User: The target is a peroxiredoxin family protein from a Planococcus species.

Target sequence: MFFRGSWCSACIKALKDLESNKTYFTGENIRLIAISTDMLADLKKMSDKLQLSFPVLADENQEFLKQYGVYLHGEESPYEDTGIHGEPAYFLMDENGELLYQQRQTSPYGRPSADELQQIIRFIKKKLQTV

Starting nanobody, numbered sequentially like the target: QVKLEESGGGSVQAGGSLRLSCAASGHLSEYYLMGWFRQVPGKEREGVARIFVGLGLPWYADSVRDRFTISQDNAKNTVYLQMNSLKLEDTAIYYCTLYMLVVAGSPRYIDVWGQGTQVTVSS

Modelled complex:
């Protein structure tokens, strides 16, 4: 999951939602990672405060953001919002790196909830079991 | 303390191949990123390839994406960089790096660099 930064209250809510549903993801052998272009020190404070059990990557150089085509909010964006940062994105990949699901957005709102992600995962797993 | 042991490198003609390896030892956290940066003398270091150890998700710089492959050995904390179709511009010192990801309750950030391995591509 890509997110805007530790300063974003909507992102904090989404991270807490994922953490509250950790047992589902673990039970389905899905490993969570959160990625932000925010500074390492701020991400560390956020993770400790929220007690996040999944890892957080500080992508300060936008390397992973660019490779995954995540929207970069900045000077060319239609409005000013907290300077330059990535916007939310979700990627589900298999162990070979094949993309099974993606959602990318240009706004802090409109994320899939953890419950919606569960429905998406159940659908995909059912389809992958076709013999 | 985390230590990185680098091997591979050397000289090759353009179009040739080399394989770098890097073995991590010491007290490792559960979640870390391993890979290579490279430096041409007089220029800044640039990222080459990185992989989430255990997850197997790679990252590549645009300049190497179709020519280099990063992989991991599940039995050892070792990563490999297969460098194919080498070009003159790939000549640099290649540094193995290890970066620990943020997890709650982890007391410190660790960013470890190897000694560097010379790669020289000649025409």

Advisor: All structures and binding effects here are computed, and only experiments could confirm them.

User: Would ordering F52I/L55S give me a better binder than I have now?

Advisor: Yes, a better one is predicted, and it becomes the template. In CDR2, F52 touches the target's I33, L57 and F64, while isoleucine keeps only I33. L55 rests against target R31, which serine merely grazes. These sparser contacts don't explain the gain.

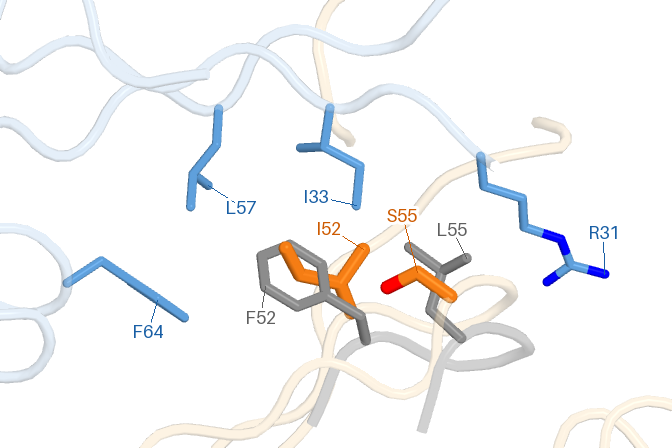
F52I/L55S by target R31, I33, L57 and F64, with old side chains gray, new ones orange and the target blue. Only one of the repeated predictions is pictured each time, with dashes for its possible hydrogen bonds; the text goes by what most predictions agree on, which may be fewer bonds.

User: How would S106Q/R108E change the interaction with the target?

Advisor: It likely wouldn't change it, so the template stays. Both CDR3 positions are peripheral: 106 goes from brushing target D48 to brushing K44, and 108 loses a faint contact with K44.

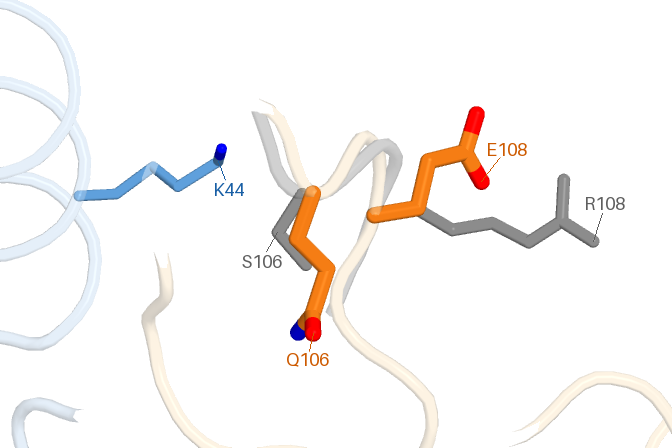
S106Q/R108E near target K44.

User: Would S55D/A104T make the binder better?

Advisor: Probably not; it looks far worse, with no reliable placement on the target. In the template, CDR3's A104 hydrogen-bonds through its backbone to target S47 and L52, and S55 lies near target I33. A charge beside that hydrophobic residue may be costly, but either swap could be responsible.

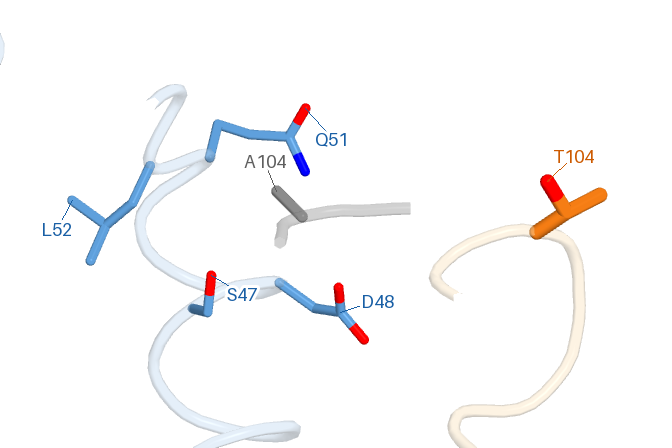
A104T laid onto the template's pose, by target S47, D48, Q51 and L52.

User: Label Y31L/S106T as gain, loss or neutral for binding.

Advisor: A predicted loss, so it is dropped. In CDR1, leucine keeps Y31's contact with target P55 and adds R31 and I33, while binder E30 gains a salt bridge to R31. T106 only skims target K44. The contacts don't account for the decline.

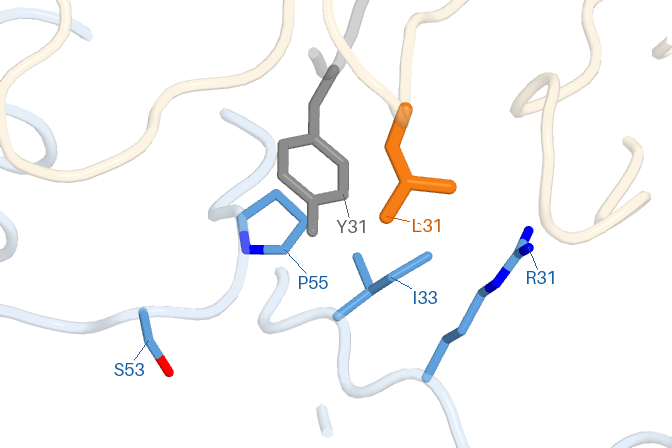
Y31L among target R31, I33, S53 and P55.

User: Is L57M/P58K/V102P/A104S worth ordering over the template?

Advisor: No, the prediction is an equivalent binder. CDR2's flexible M57 extends leucine's hydrophobic contacts to target F2 and I35. However, K58 loses a backbone hydrogen bond to target Q67, S104 loses one to S47, and P102 gives up valine's packing against K44 and V56. Gains and losses may cancel.

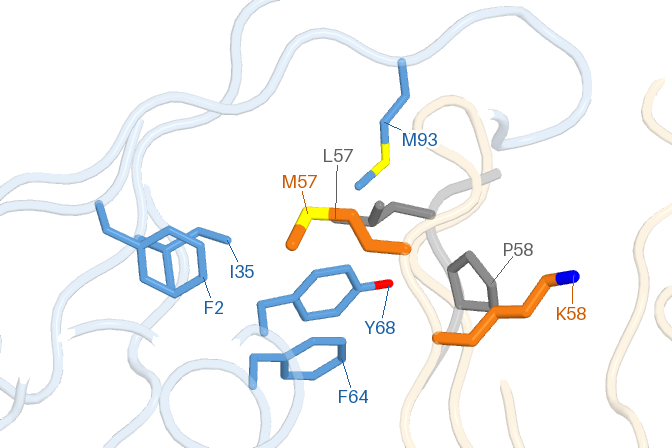
L57M/P58K with target F2, I35, F64, Y68 and M93.

User: What would L101Y/A104Y do to the interaction?

Advisor: It is predicted to weaken it. CDR3's L101 lies against target P55 and L57, whereas tyrosine touches S47 instead. Y104 makes no lasting contact, and binder V102 loses its backbone bond to target V56. Two large rings may not fit this loop's close approach. The template stays.

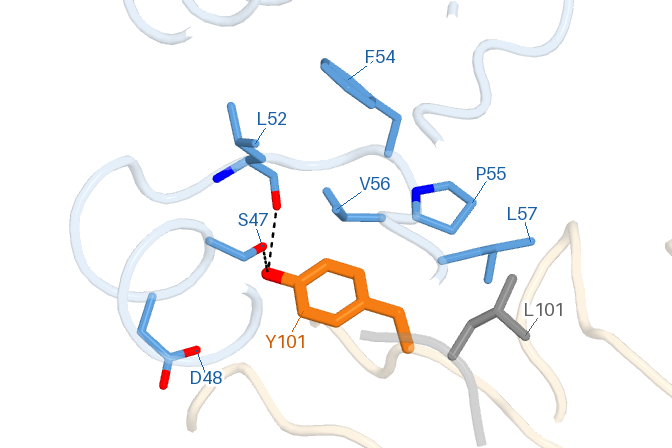
L101Y near target S47, P55, V56 and L57.

User: Would Y99R/S106Q improve the binder?

Advisor: Probably, yes, and both swaps carry forward. CDR3's Y99 has no stable contact, but the long arginine hydrogen-bonds to the backbone of target A58. Q106 adds a bond from its own backbone to target K44. Since S106Q appeared in a neutral round, arginine is the likelier contributor, though it isn't tested alone.

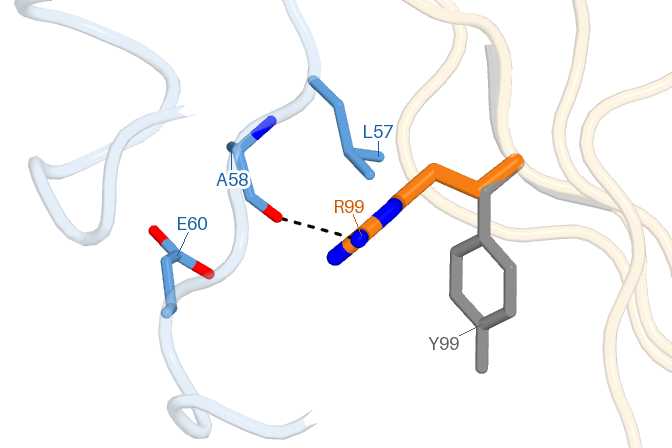
Y99R by target L57, A58 and E60.

User: Is S55Y/L57M/A104G/Y109L a gain, a loss or neutral?

Advisor: A computed gain, giving a new template. Where serine hardly reached, Y55 spreads over target R31, L32, I33 and P55 and hydrogen-bonds to L32's backbone. G104 adds a backbone bond to target D48, perhaps because glycine bends easily. CDR3's L109 meets target L40, which tyrosine wasn't holding, while M57 retains only Y68. Binder R99 also forms a salt bridge with target E60. No single swap can claim the credit.

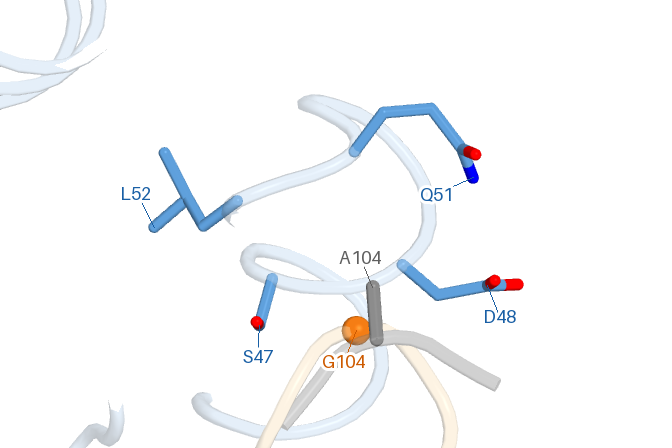
A104G with target S47, D48, Q51 and L52.

User: Would ordering I52F/L101Q/P107F get me a better binder?

Advisor: No, a far worse one is predicted. I52 now touches target I33, L57 and F64, but phenylalanine keeps only I33. Polar Q101 loses target P55, and binder V102 again loses its backbone bond to V56. CDR3's F107 trades a backbone bond to target K44 for packing against L40 and K44. Disturbing the hydrophobic center plausibly outweighs that packing.

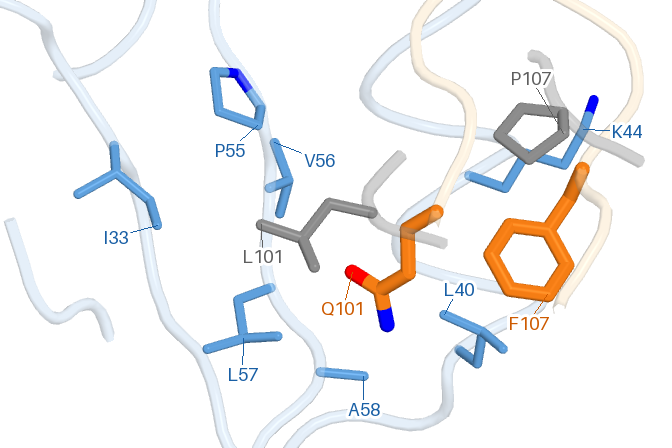
L101Q/P107F near target L40, K44, P55 and L57.

User: How would L33F/G104S/R108K affect the interaction?

Advisor: It is expected to weaken it greatly, and the binder shifts position. CDR1's L33 contacts target F64, whereas phenylalanine meets L57. S104 loses all of glycine's backbone bonds, and K108 loses arginine's backbone bond to target K44. Serine at 104 was tolerated earlier, so the bulkier F33 is a suspect, though unproven.

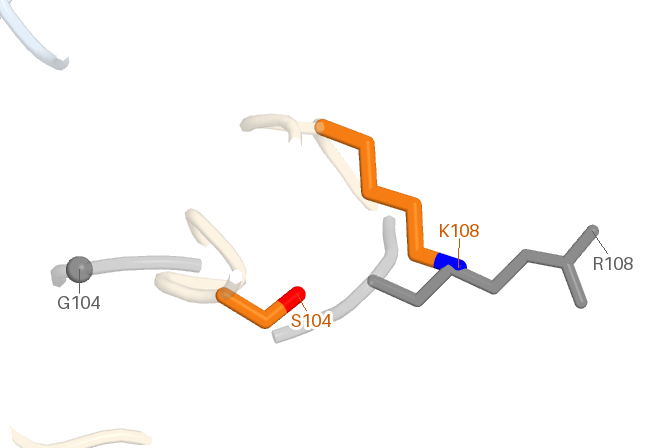
G104S/R108K with the old binder laid onto the new pose and no target residue close enough to draw.

User: Would V103S/G104H make the binder better?

Advisor: Probably not; it looks unchanged, so the template stays. CDR3's S103 gives up valine's contacts with target S53 and P55. H104 keeps the backbone bond to target S47 and replaces those to D48 and L52 with packing against Q51 and L52, which may compensate.

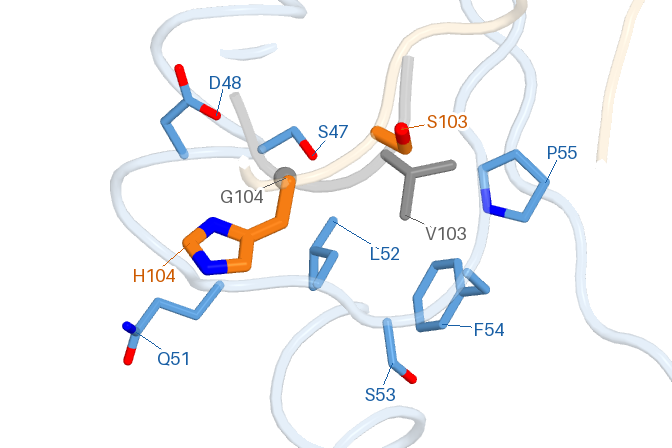
V103S/G104H along target S47, Q51, L52, S53 and P55.

User: Gain, loss or neutral for P58R/R108Y?

Advisor: Neutral in the predictions, so neither is kept. R58 bonds to target Q67 through its backbone just as proline does, so the side chain may matter little there. Y108 loses the bond to target K44 at no evident net cost.

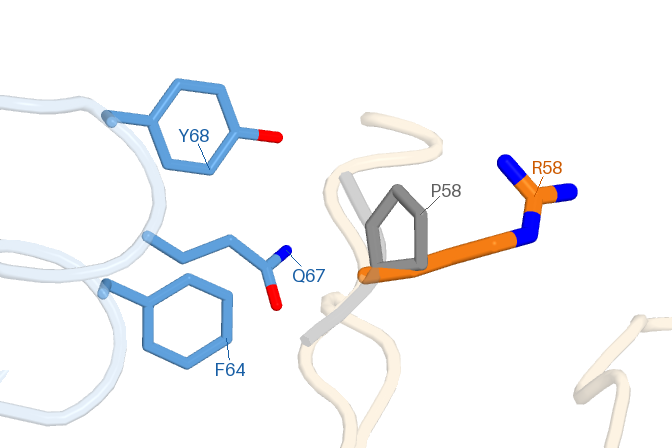
P58R beside target F64, Q67 and Y68.

User: Should I order I52F/G105E for tighter binding?

Advisor: No, predicted binding is far worse. F52 touches the same target residues as isoleucine, but the pose moves and binder Y55 loses its hold on target L32. CDR3's G105 lies near target K44 and D48, while glutamate makes no lasting contact. Crowding by the ring or repulsion from D48 could be responsible.

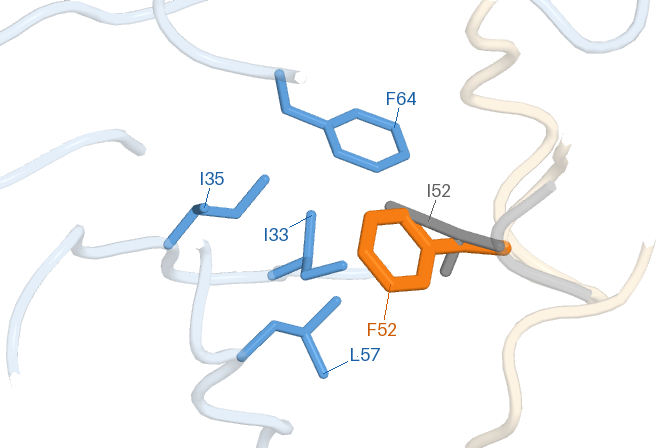
I52F among target I33, I35, L57 and F64.

User: How would L101V/L109D change the interaction?

Advisor: It would likely weaken it, so the template stands. The shorter V101 keeps target L57 but no longer reaches P55, and charged D109 scarcely meets target L40. Both swaps remove hydrophobic contact, a plausible cause, and binder R99's salt bridge also disappears.

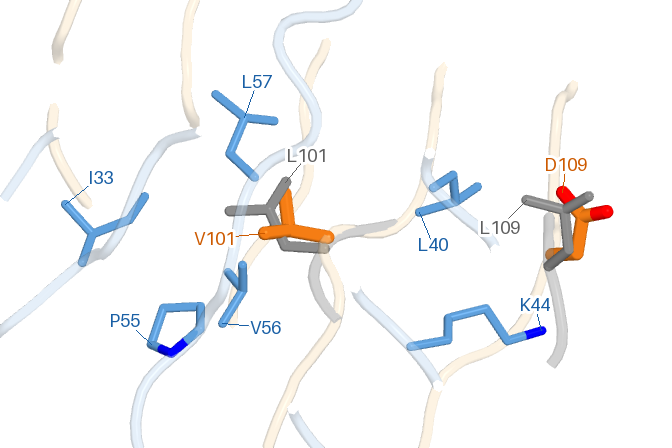
L101V/L109D near target L40, K44, P55 and L57.

User: Would Y31W/Y55F/G104V be an improvement?

Advisor: Probably not; it looks about the same and isn't adopted. W31 still lies against target P55. F55 keeps tyrosine's packing without the hydrogen bond to target L32, suggesting the ring matters more than the hydroxyl. V104 exchanges backbone bonds to target S47 and D48 for contact with Q51 and L52.

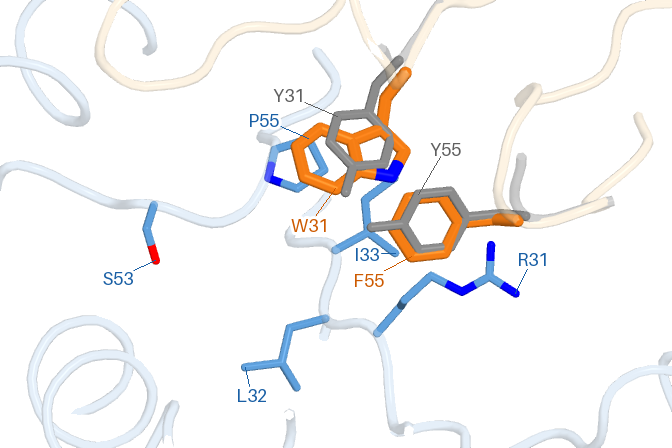
Y31W/Y55F by target R31, L32, I33 and P55.

User: Label R50L/P58V/R99F/G105W as gain, loss or neutral.

Advisor: A modelled loss, with a shifted pose. CDR2's R50 and CDR3's R99 form salt bridges with target E63 and E60, which leucine and phenylalanine cannot replace. V58's backbone bonds to target Y68 instead of Q67, and W105 only grazes V56. Losing both charge pairs may contribute. The template stays.

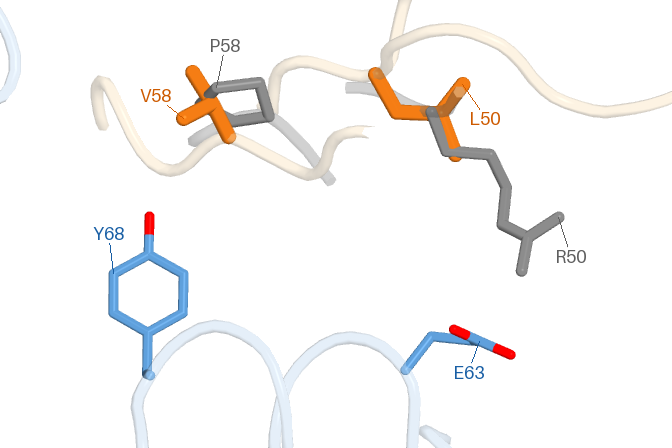
R50L/P58V near target E63 and Y68.

User: Would ordering P58Y/G105S/P107R give me a better binder?

Advisor: Yes, a better one is predicted, and it becomes the template. S105's small polar side chain hydrogen-bonds to target D48 and Q51, where glycine offered little. Y58's backbone bond moves from target Q67 to Y68, and R107 keeps proline's bond to K44. Binder M57 gains target F2 and I35, although R99's salt bridge is lost. The swaps' separate shares are unknown.

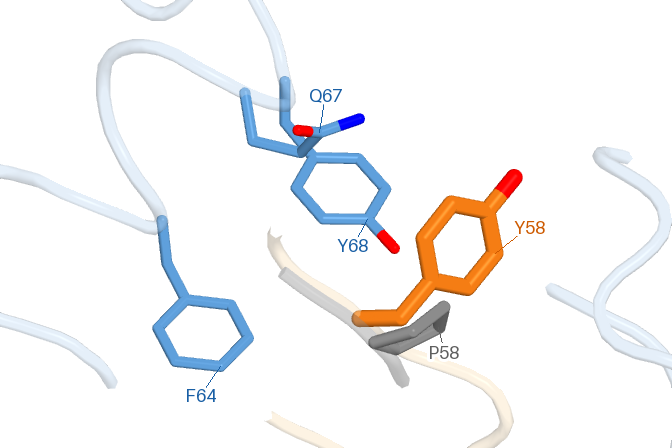
P58Y with target F64, Q67 and Y68.

User: Which design is best overall, and what does this target want?

Advisor: That last template is best, with a confidently modelled interface and far better predicted binding than the start.

Final sequence: QVKLEESGGGSVQAGGSLRLSCAASGHLSEYYLMGWFRQVPGKEREGVARIIVGYGMYWYADSVRDRFTISQDNAKNTVYLQMNSLKLEDTAIYYCTLRMLVVGSQRRLIDVWGQGTQVTVSS

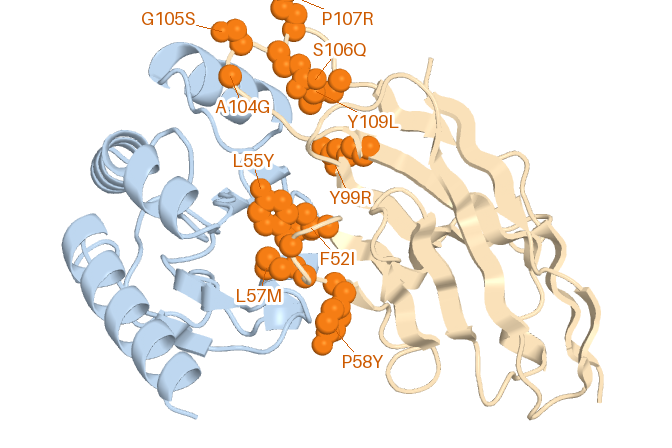
The final complex, with the target pale blue, the binder pale orange and side chains changed from the start as orange spheres.

Because the swaps come in groups, individual preferences are inferences. The predictions favor moderately sized hydrophobic side chains at the center: binder L33, I52 and L101 over target I33, P55, L57 and F64. Around them, they favor an aromatic ring at binder 55, methionine or leucine at 57 toward target Y68 and M93, and leucine at 109 against target L40.

They also favor keeping binder R50 paired with target E63, and V102's backbone bonded to target V56. At the CDR3 tip, G104 and S105 suit the polar patch of target S47, D48 and Q51, although 104 tolerates several residues, and 58 and 108 appear permissive.

On the binder, avoid replacing L101, returning phenylalanine to 52 or enlarging 33, and be wary of acidic residues at 55, 105 and 109: every variant carrying one of these swaps is predicted to bind worse.